Reshaping a helical minibinder against a HEAT repeat protein

The target, a HEAT repeat domain-containing protein from Gammaproteobacteria, presented a surface where aromatic side chains lay among acidic ones. A binder had to cover the rings with well-fitting nonpolar groups while leaving the charges either in water or beside suitable partners.

Target sequence: MNAQEFAEVVELLKSKDAMTYEDGYFSLLGNVDRYLAELVALMQAEAEPSMRGKYIELLGDCSTKEVIPILEAELSSSHREVRFWAYSQLAHNDHPEAKEISRKYKEDNPNEDWY

Starting design, a 71-residue minibinder: SMTKAELHEKFGEVSAKVREKVHVYNAIADQIKETSDGEKLAELEAELAEALEEYREAQAELLAVVDLLLA

Predicted starting complex, target first:
């Protein structure tokens, strides 16, 4: 996927139409590592919790440890949906460091309602 | 009915399935780009349509699990 194709796919993600959004999400899986910095910036700029959560879902596909502190920072969100996606992507990440962060989060925050 | 812990384990399984279906779809799409034989191309296009349907089914399952977790 080149830079122009990436920009077009990001516009699909912002669509209110569910099929258009799904096509954008579908196209970005497998390309997250290449566009990690751009996706992080999009996530950090997104104020709407549902859409921010969708970016966090995508960031969980990143194969490098670089994403782990980024996901960890989102555990402090005031929005339940954002915390859910951050926790879930850390808990199911292949890296042991991410799993340990999620384990400690659950220990420190036993009243979250998704576990 | 599933517990939240069971649902979260299911979330992990279905999330991995969604990613697998995308990879299968993309592999077929790449083969189509390298194919000029009309009979083989028709075969690959049928496989591509099936892979897209499987992705959509997995995505729908994931959304259902997420809805239950966040209910």

All structures and outcomes described here were computed from models of the interface, not measured. Each candidate was made from the best design so far and compared with it. Target residues are always identified as such, and all others belong to the binder.

1. The first candidate combined F11→H and L70→H. F11, in helix 1, lay against target W85, S88 and H92, while L70, in helix 2, touched target R80 and F84 and made a backbone hydrogen bond to that arginine. The pair ranked far worse and was dropped. No reliable bound arrangement emerged, possibly because polar histidines were poor replacements for nonpolar groups on this aromatic patch.

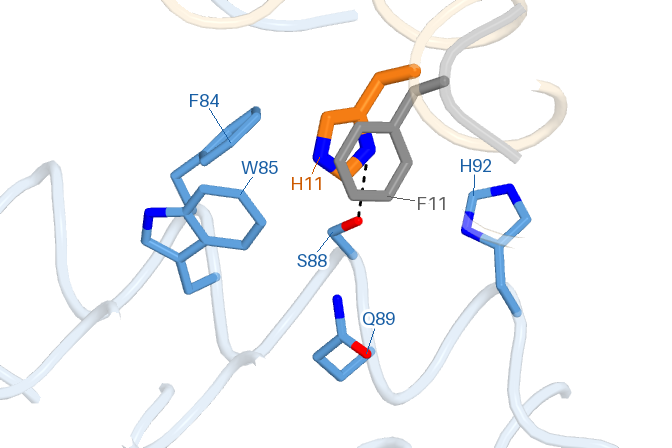
F11→H beside target F84, W85, S88 and H92, with the old side chain gray, the new one orange and target residues blue. Throughout, dashed lines are the polar contacts of just the one model drawn; a bond that most other predictions lack is treated as absent in the text.

2. Y55→V and Q59→H both fell in helix 2, where Y55 rested on target F26 and Q59 only grazed target E22 and Y25. Computed binding went up sharply, and both substitutions were carried forward. V55 still touched target F26, while H59 met target Y25 and F26 and hydrogen-bonded to target E57. R56 gained a salt bridge to target E22, and H8 shifted toward target W114. Histidine probably suited a spot with both rings and an acid, although its effect was not separated from the valine's.

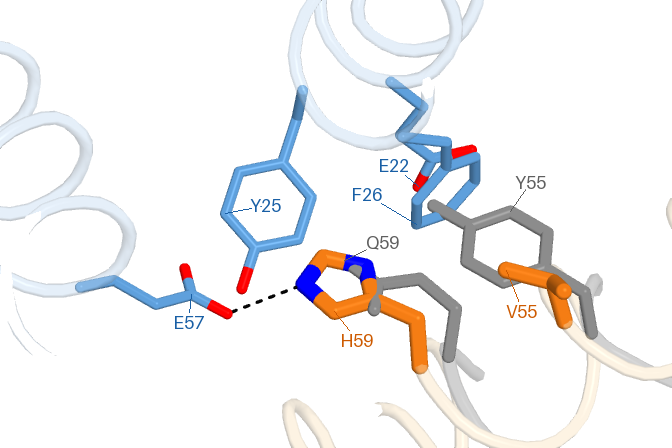
Q59→H and Y55→V with target E22, Y25, F26 and E57.

3. F11→A shortened the side chain lying on target W85, S88 and H92, and V22→Q altered a helix 1 contact with target L29. This candidate was expected to reduce affinity greatly and was discarded. Q22 kept its contact, but A11 hardly reached target H92, and H8 lost hydrogen bonds. Uncovering the aromatic patch was the likelier cause.

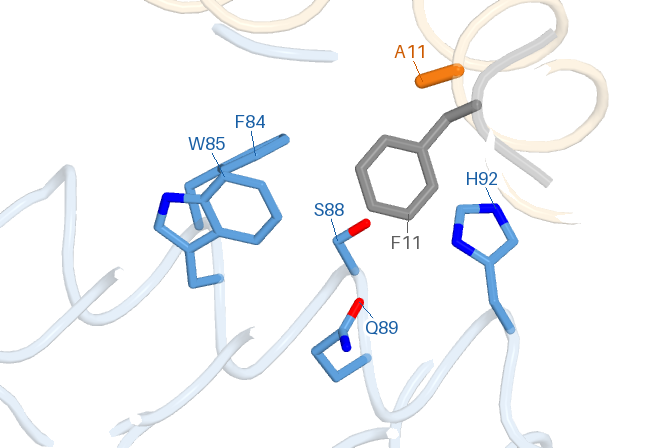
F11→A with target F84, W85, S88 and H92.

4. Next came K4→E and L69→I. K4, early in helix 1, hydrogen-bonded to the backbone of target D113 and leaned on target W114 and Y115; L69, late in helix 2, touched target F84. The pair was predicted to be severely damaging and was not kept. I69 retained its contact, whereas E4 put a negative charge near target D113 in place of the hydrogen bond, which suggested repulsion.

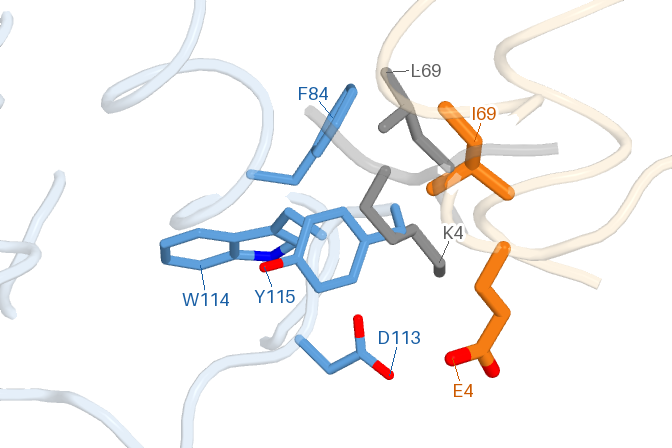
L69→I and K4→E with target F84, D113, W114 and Y115.

5. F11→L and L63→A changed two neighbors of target W85, one from each helix; F11 also touched target S88 and H92. The candidate ranked worse and was set aside. L11 reached only target H92, A63 had no lasting contact, and H59 lost its hydrogen bond to target E57. Nonpolar character was apparently not enough without the reach to cover the tryptophan.

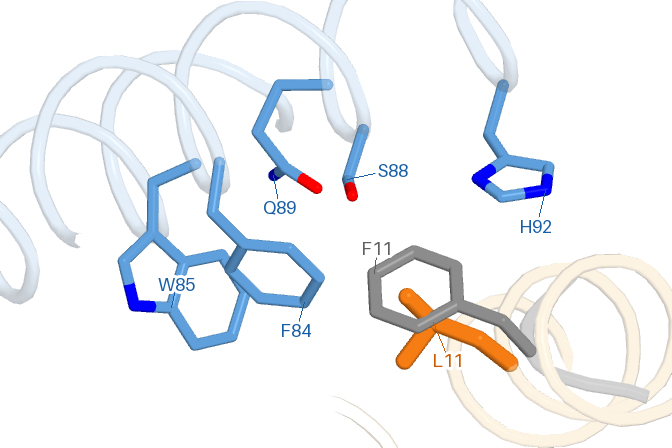
F11→L with target F84, W85, S88 and H92.

6. H8→K and H59→K replaced two histidines. H8 touched target Y87 and W114, with backbone-mediated hydrogen bonds to target H92 and W114, while H59 engaged target Y25, F26 and E57. Predicted binding fell steeply, leaving the best design so far unchanged. The binder could not be placed with confidence, so it was only a guess that flexible lysines fitted poorly where compact rings had sat.

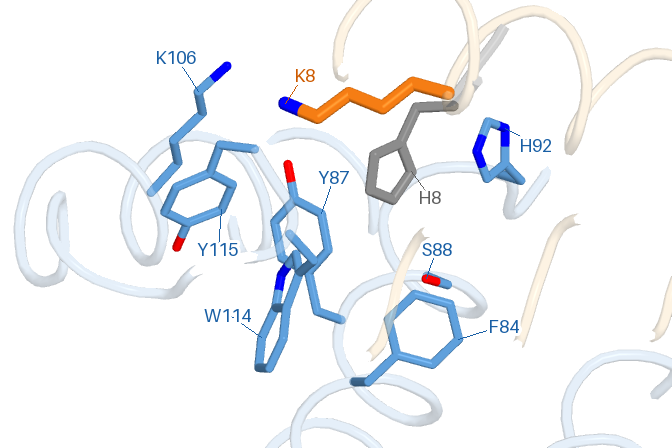
H8→K, laid onto the earlier design's pose, with target Y87, S88, H92, K106 and W114.

7. G12→Y and V55→W introduced aromatic rings where G12 had skimmed target H92 and V55 had met target F26. The result ranked far worse and was rejected. Y12 now lay on target H92 and W55 spread over target E22, Y25 and F26, but K4 and H8 lost hydrogen bonds. The added bulk may have made local contacts at the expense of the overall fit.

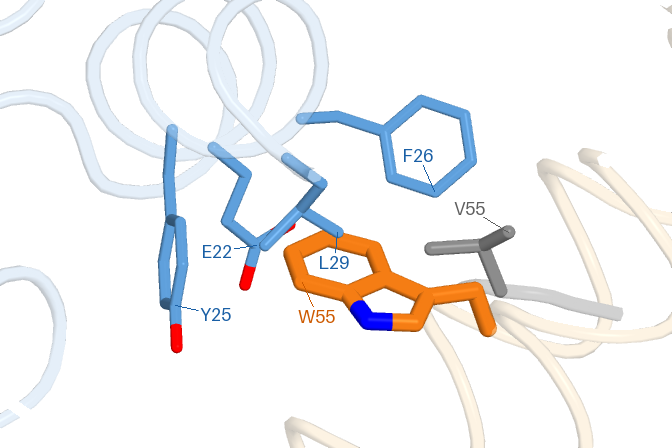
V55→W with target E22, Y25, F26 and L29.

8. V22→F was paired with R56→S. V22 touched target L29, and R56 formed salt bridges with target E22 and D23 while lying against target F26. The pair was predicted to be tolerated, with no clear gain, and was not adopted. F22 reached target F26, L29 and G30, while S56 merely touched target E22. Wider nonpolar contact may have offset the lost salt bridges.

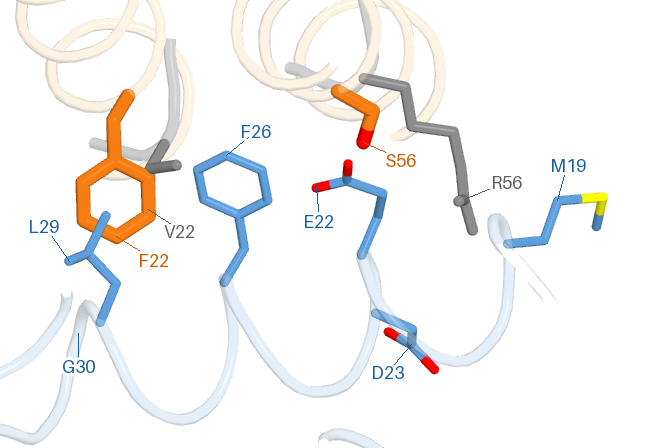
R56→S and V22→F with target E22, D23, F26, L29 and G30.

9. In N26→V and V66→L, the helix 1 asparagine had hydrogen-bonded to the backbone of target L29, and the helix 2 valine had sat against target F84 and W85. A large loss of affinity was predicted, and neither was retained. No trustworthy complex was available to explain it. A valine side chain cannot hydrogen-bond, and leucine might have crowded the rings.

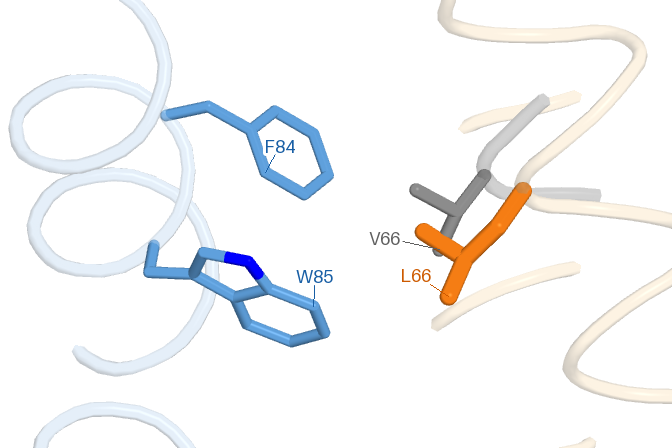
V66→L with target F84 and W85.

10. H59→T and L69→V shortened the residue touching target Y25, F26 and E57 and one touching target F84. Computed binding went down sharply, so both were dropped. V69 still met target F84 and added contacts with target R80 and W114, but T59 had no steady partner, and K4 and H8 lost hydrogen bonds. Removing the histidine seemed the more probable cause.

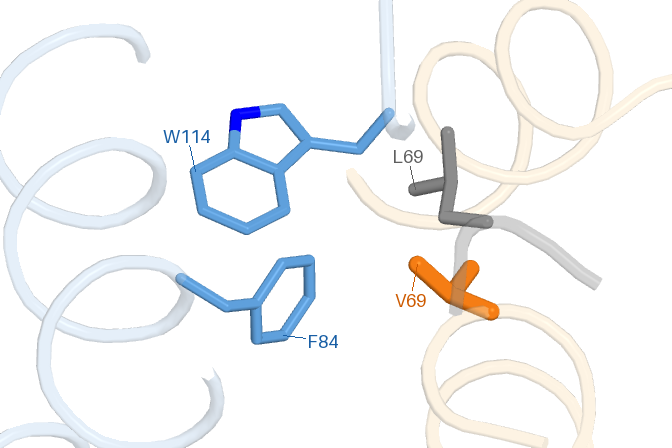
L69→V with target F84 and W114.

11. H8→Q changed the residue beside target Y87, H92 and W114, while H23→R changed a helix 1 position without a stable target contact. The candidate ranked better and became the best design so far. Q8 kept the backbone-mediated hydrogen bonds and added side-chain bonds to target S88 and H92; R23 remained unengaged. Glutamine's amide, both donor and acceptor, plausibly suited this polar spot, though a contribution from R23 could not be excluded.

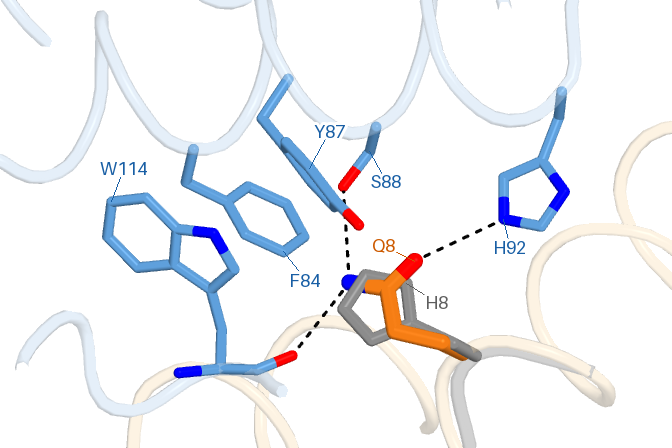
H8→Q with target Y87, S88, H92 and W114.

12. V22→G removed a side chain resting on target L29, and L52→K replaced a helix 2 residue that just brushed target F26. The pair was expected to enhance affinity and was carried forward. K52 formed a salt bridge with target D23. G22 made little contact, but binder Y25 settled on target F26, and N26 gained a hydrogen bond to that residue's backbone. The charge pair, a closer approach of helix 1, or both could have helped.

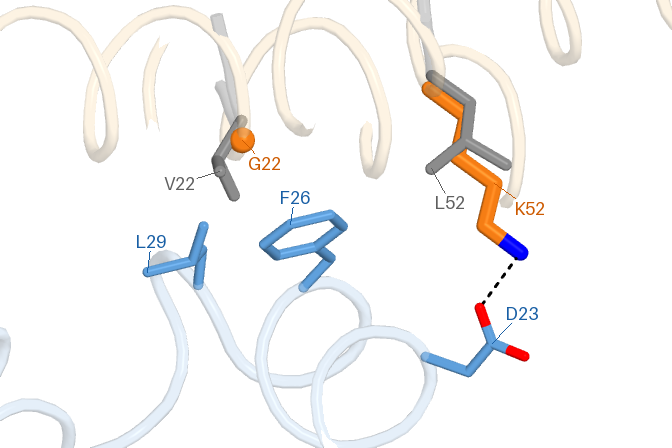
V22→G and L52→K with target D23, F26 and L29.

13. K4→E was combined with N26→D. K4 engaged target D113, W114 and Y115, and N26 hydrogen-bonded to the backbones of target F26 and L29. The pair was predicted to be damaging and was discarded. E4 found a salt bridge with target K106 but gave up the bond to target D113, and D26 lost steady contact. Aspartate lacks asparagine's side-chain donor, which probably mattered opposite backbone carbonyls.

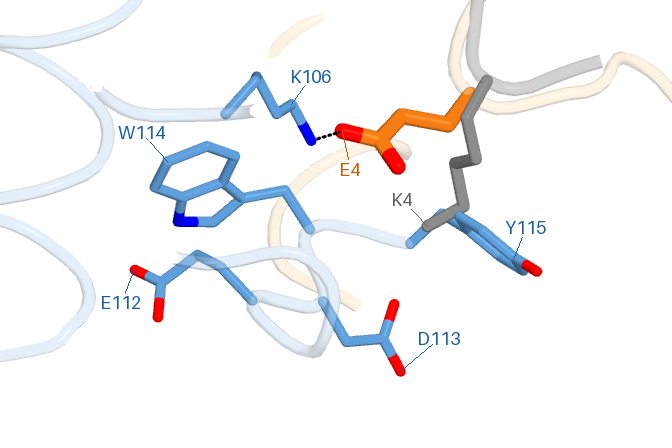
K4→E with target K106, D113, W114 and Y115.

14. K4→A changed the same lysine beside the target's terminal loop, and R19→T replaced a helix 1 arginine lying against target D61. Computed binding stayed about level, and the best design so far stood. A4 still touched target W114 and Y115, while T19 scarcely reached target D61. Neither the lysine's hydrogen bond nor the arginine's contact appeared essential.

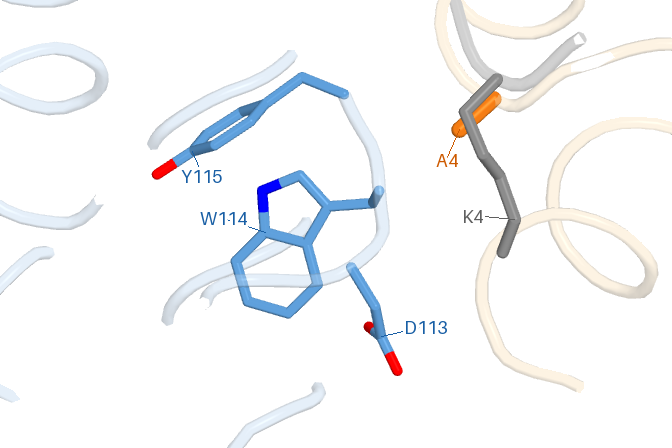
K4→A with target D113, W114 and Y115.

15. V55→M and L70→Q followed. V55 touched target F26, and L70 lay on target F84 with a backbone hydrogen bond to target R80. This candidate ranked worse and was not kept. Both new residues preserved those contacts, so the local picture gave no clear explanation. Elsewhere, binder Y25, R56 and L63 lost contact with target F26, M19 and W85 respectively, hinting at a shifted fit.

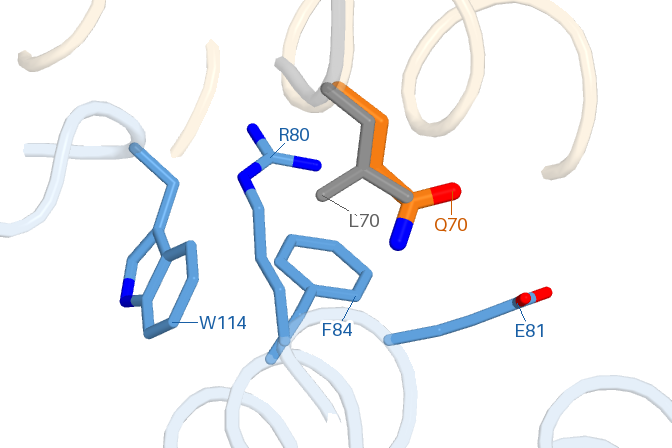
L70→Q with target R80, E81, F84 and W114.

16. R19→A and K33→V removed positive charges from helix 1, where R19 touched target D61 and K33 formed a salt bridge with target E5. Predicted affinity was essentially unchanged, and neither was adopted. A19 only grazed target D61, and V33 had no lasting partner. The lost interactions were probably worth little, as is common when water competes for charged groups.

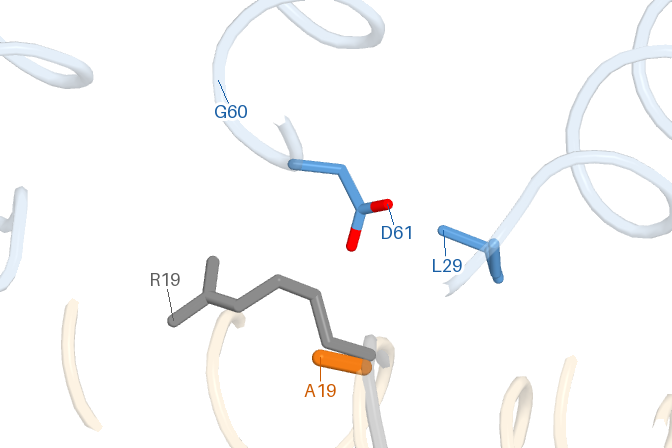
R19→A with target L29, G60 and D61.

17. K4→I and Q8→T altered the lysine beside target D113, W114 and Y115 and the glutamine bonded to target S88, H92 and W114. The candidate ranked about the same and was not taken up. I4 lay on target W114 and Y115, while T8 kept only the backbone hydrogen bond to target H92. Either isoleucine's nonpolar contact compensated, or glutamine's bonds mattered less than they appeared to.

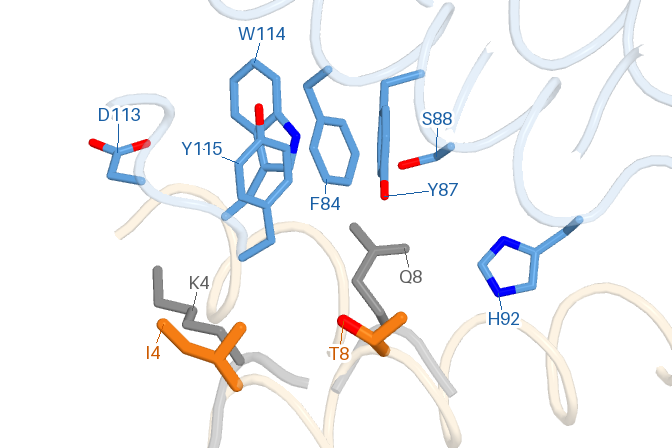
Q8→T and K4→I with target S88, H92, D113, W114 and Y115.

The best design overall was candidate 12, which carried H8→Q, V22→G, H23→R, L52→K, Y55→V and Q59→H. It ranked far better than the starting design, and its interface was predicted with confidence.

Final sequence: SMTKAELQEKFGEVSAKVREKGRVYNAIADQIKETSDGEKLAELEAELAEAKEEVREAHAELLAVVDLLLA

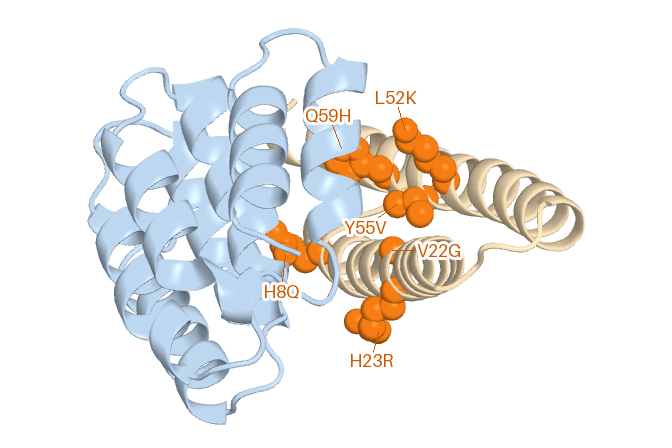
The final complex, with the target pale blue, the binder pale orange and side chains that differ from the start shown as orange spheres.

Because substitutions always came in pairs, the preferences of single positions remained inferences. The predictions favored nonpolar cover for target F84 and W85, supplied by phenylalanine at binder position 11 and the aliphatic L63, V66, L69 and L70. Around target F26 they favored a compact valine at 55, a histidine at 59 able to meet both rings and acids, and an asparagine at 26 bonding to the target backbone. K52 and R56 complemented the acidic patch at target E22 and D23. Glutamine suited position 8, although threonine was tolerated, and positions 19, 22 and 33 allowed more freedom, as did position 4 when lysine or a nonpolar residue occupied it.

The predictions disfavored candidates with a smaller or more polar residue at 11, an acid at 4 or 26, a replacement for H59, or extra bulk at 55. Overall, they rewarded keeping both aromatic patches closely covered, with polar partners added where they left that fit intact.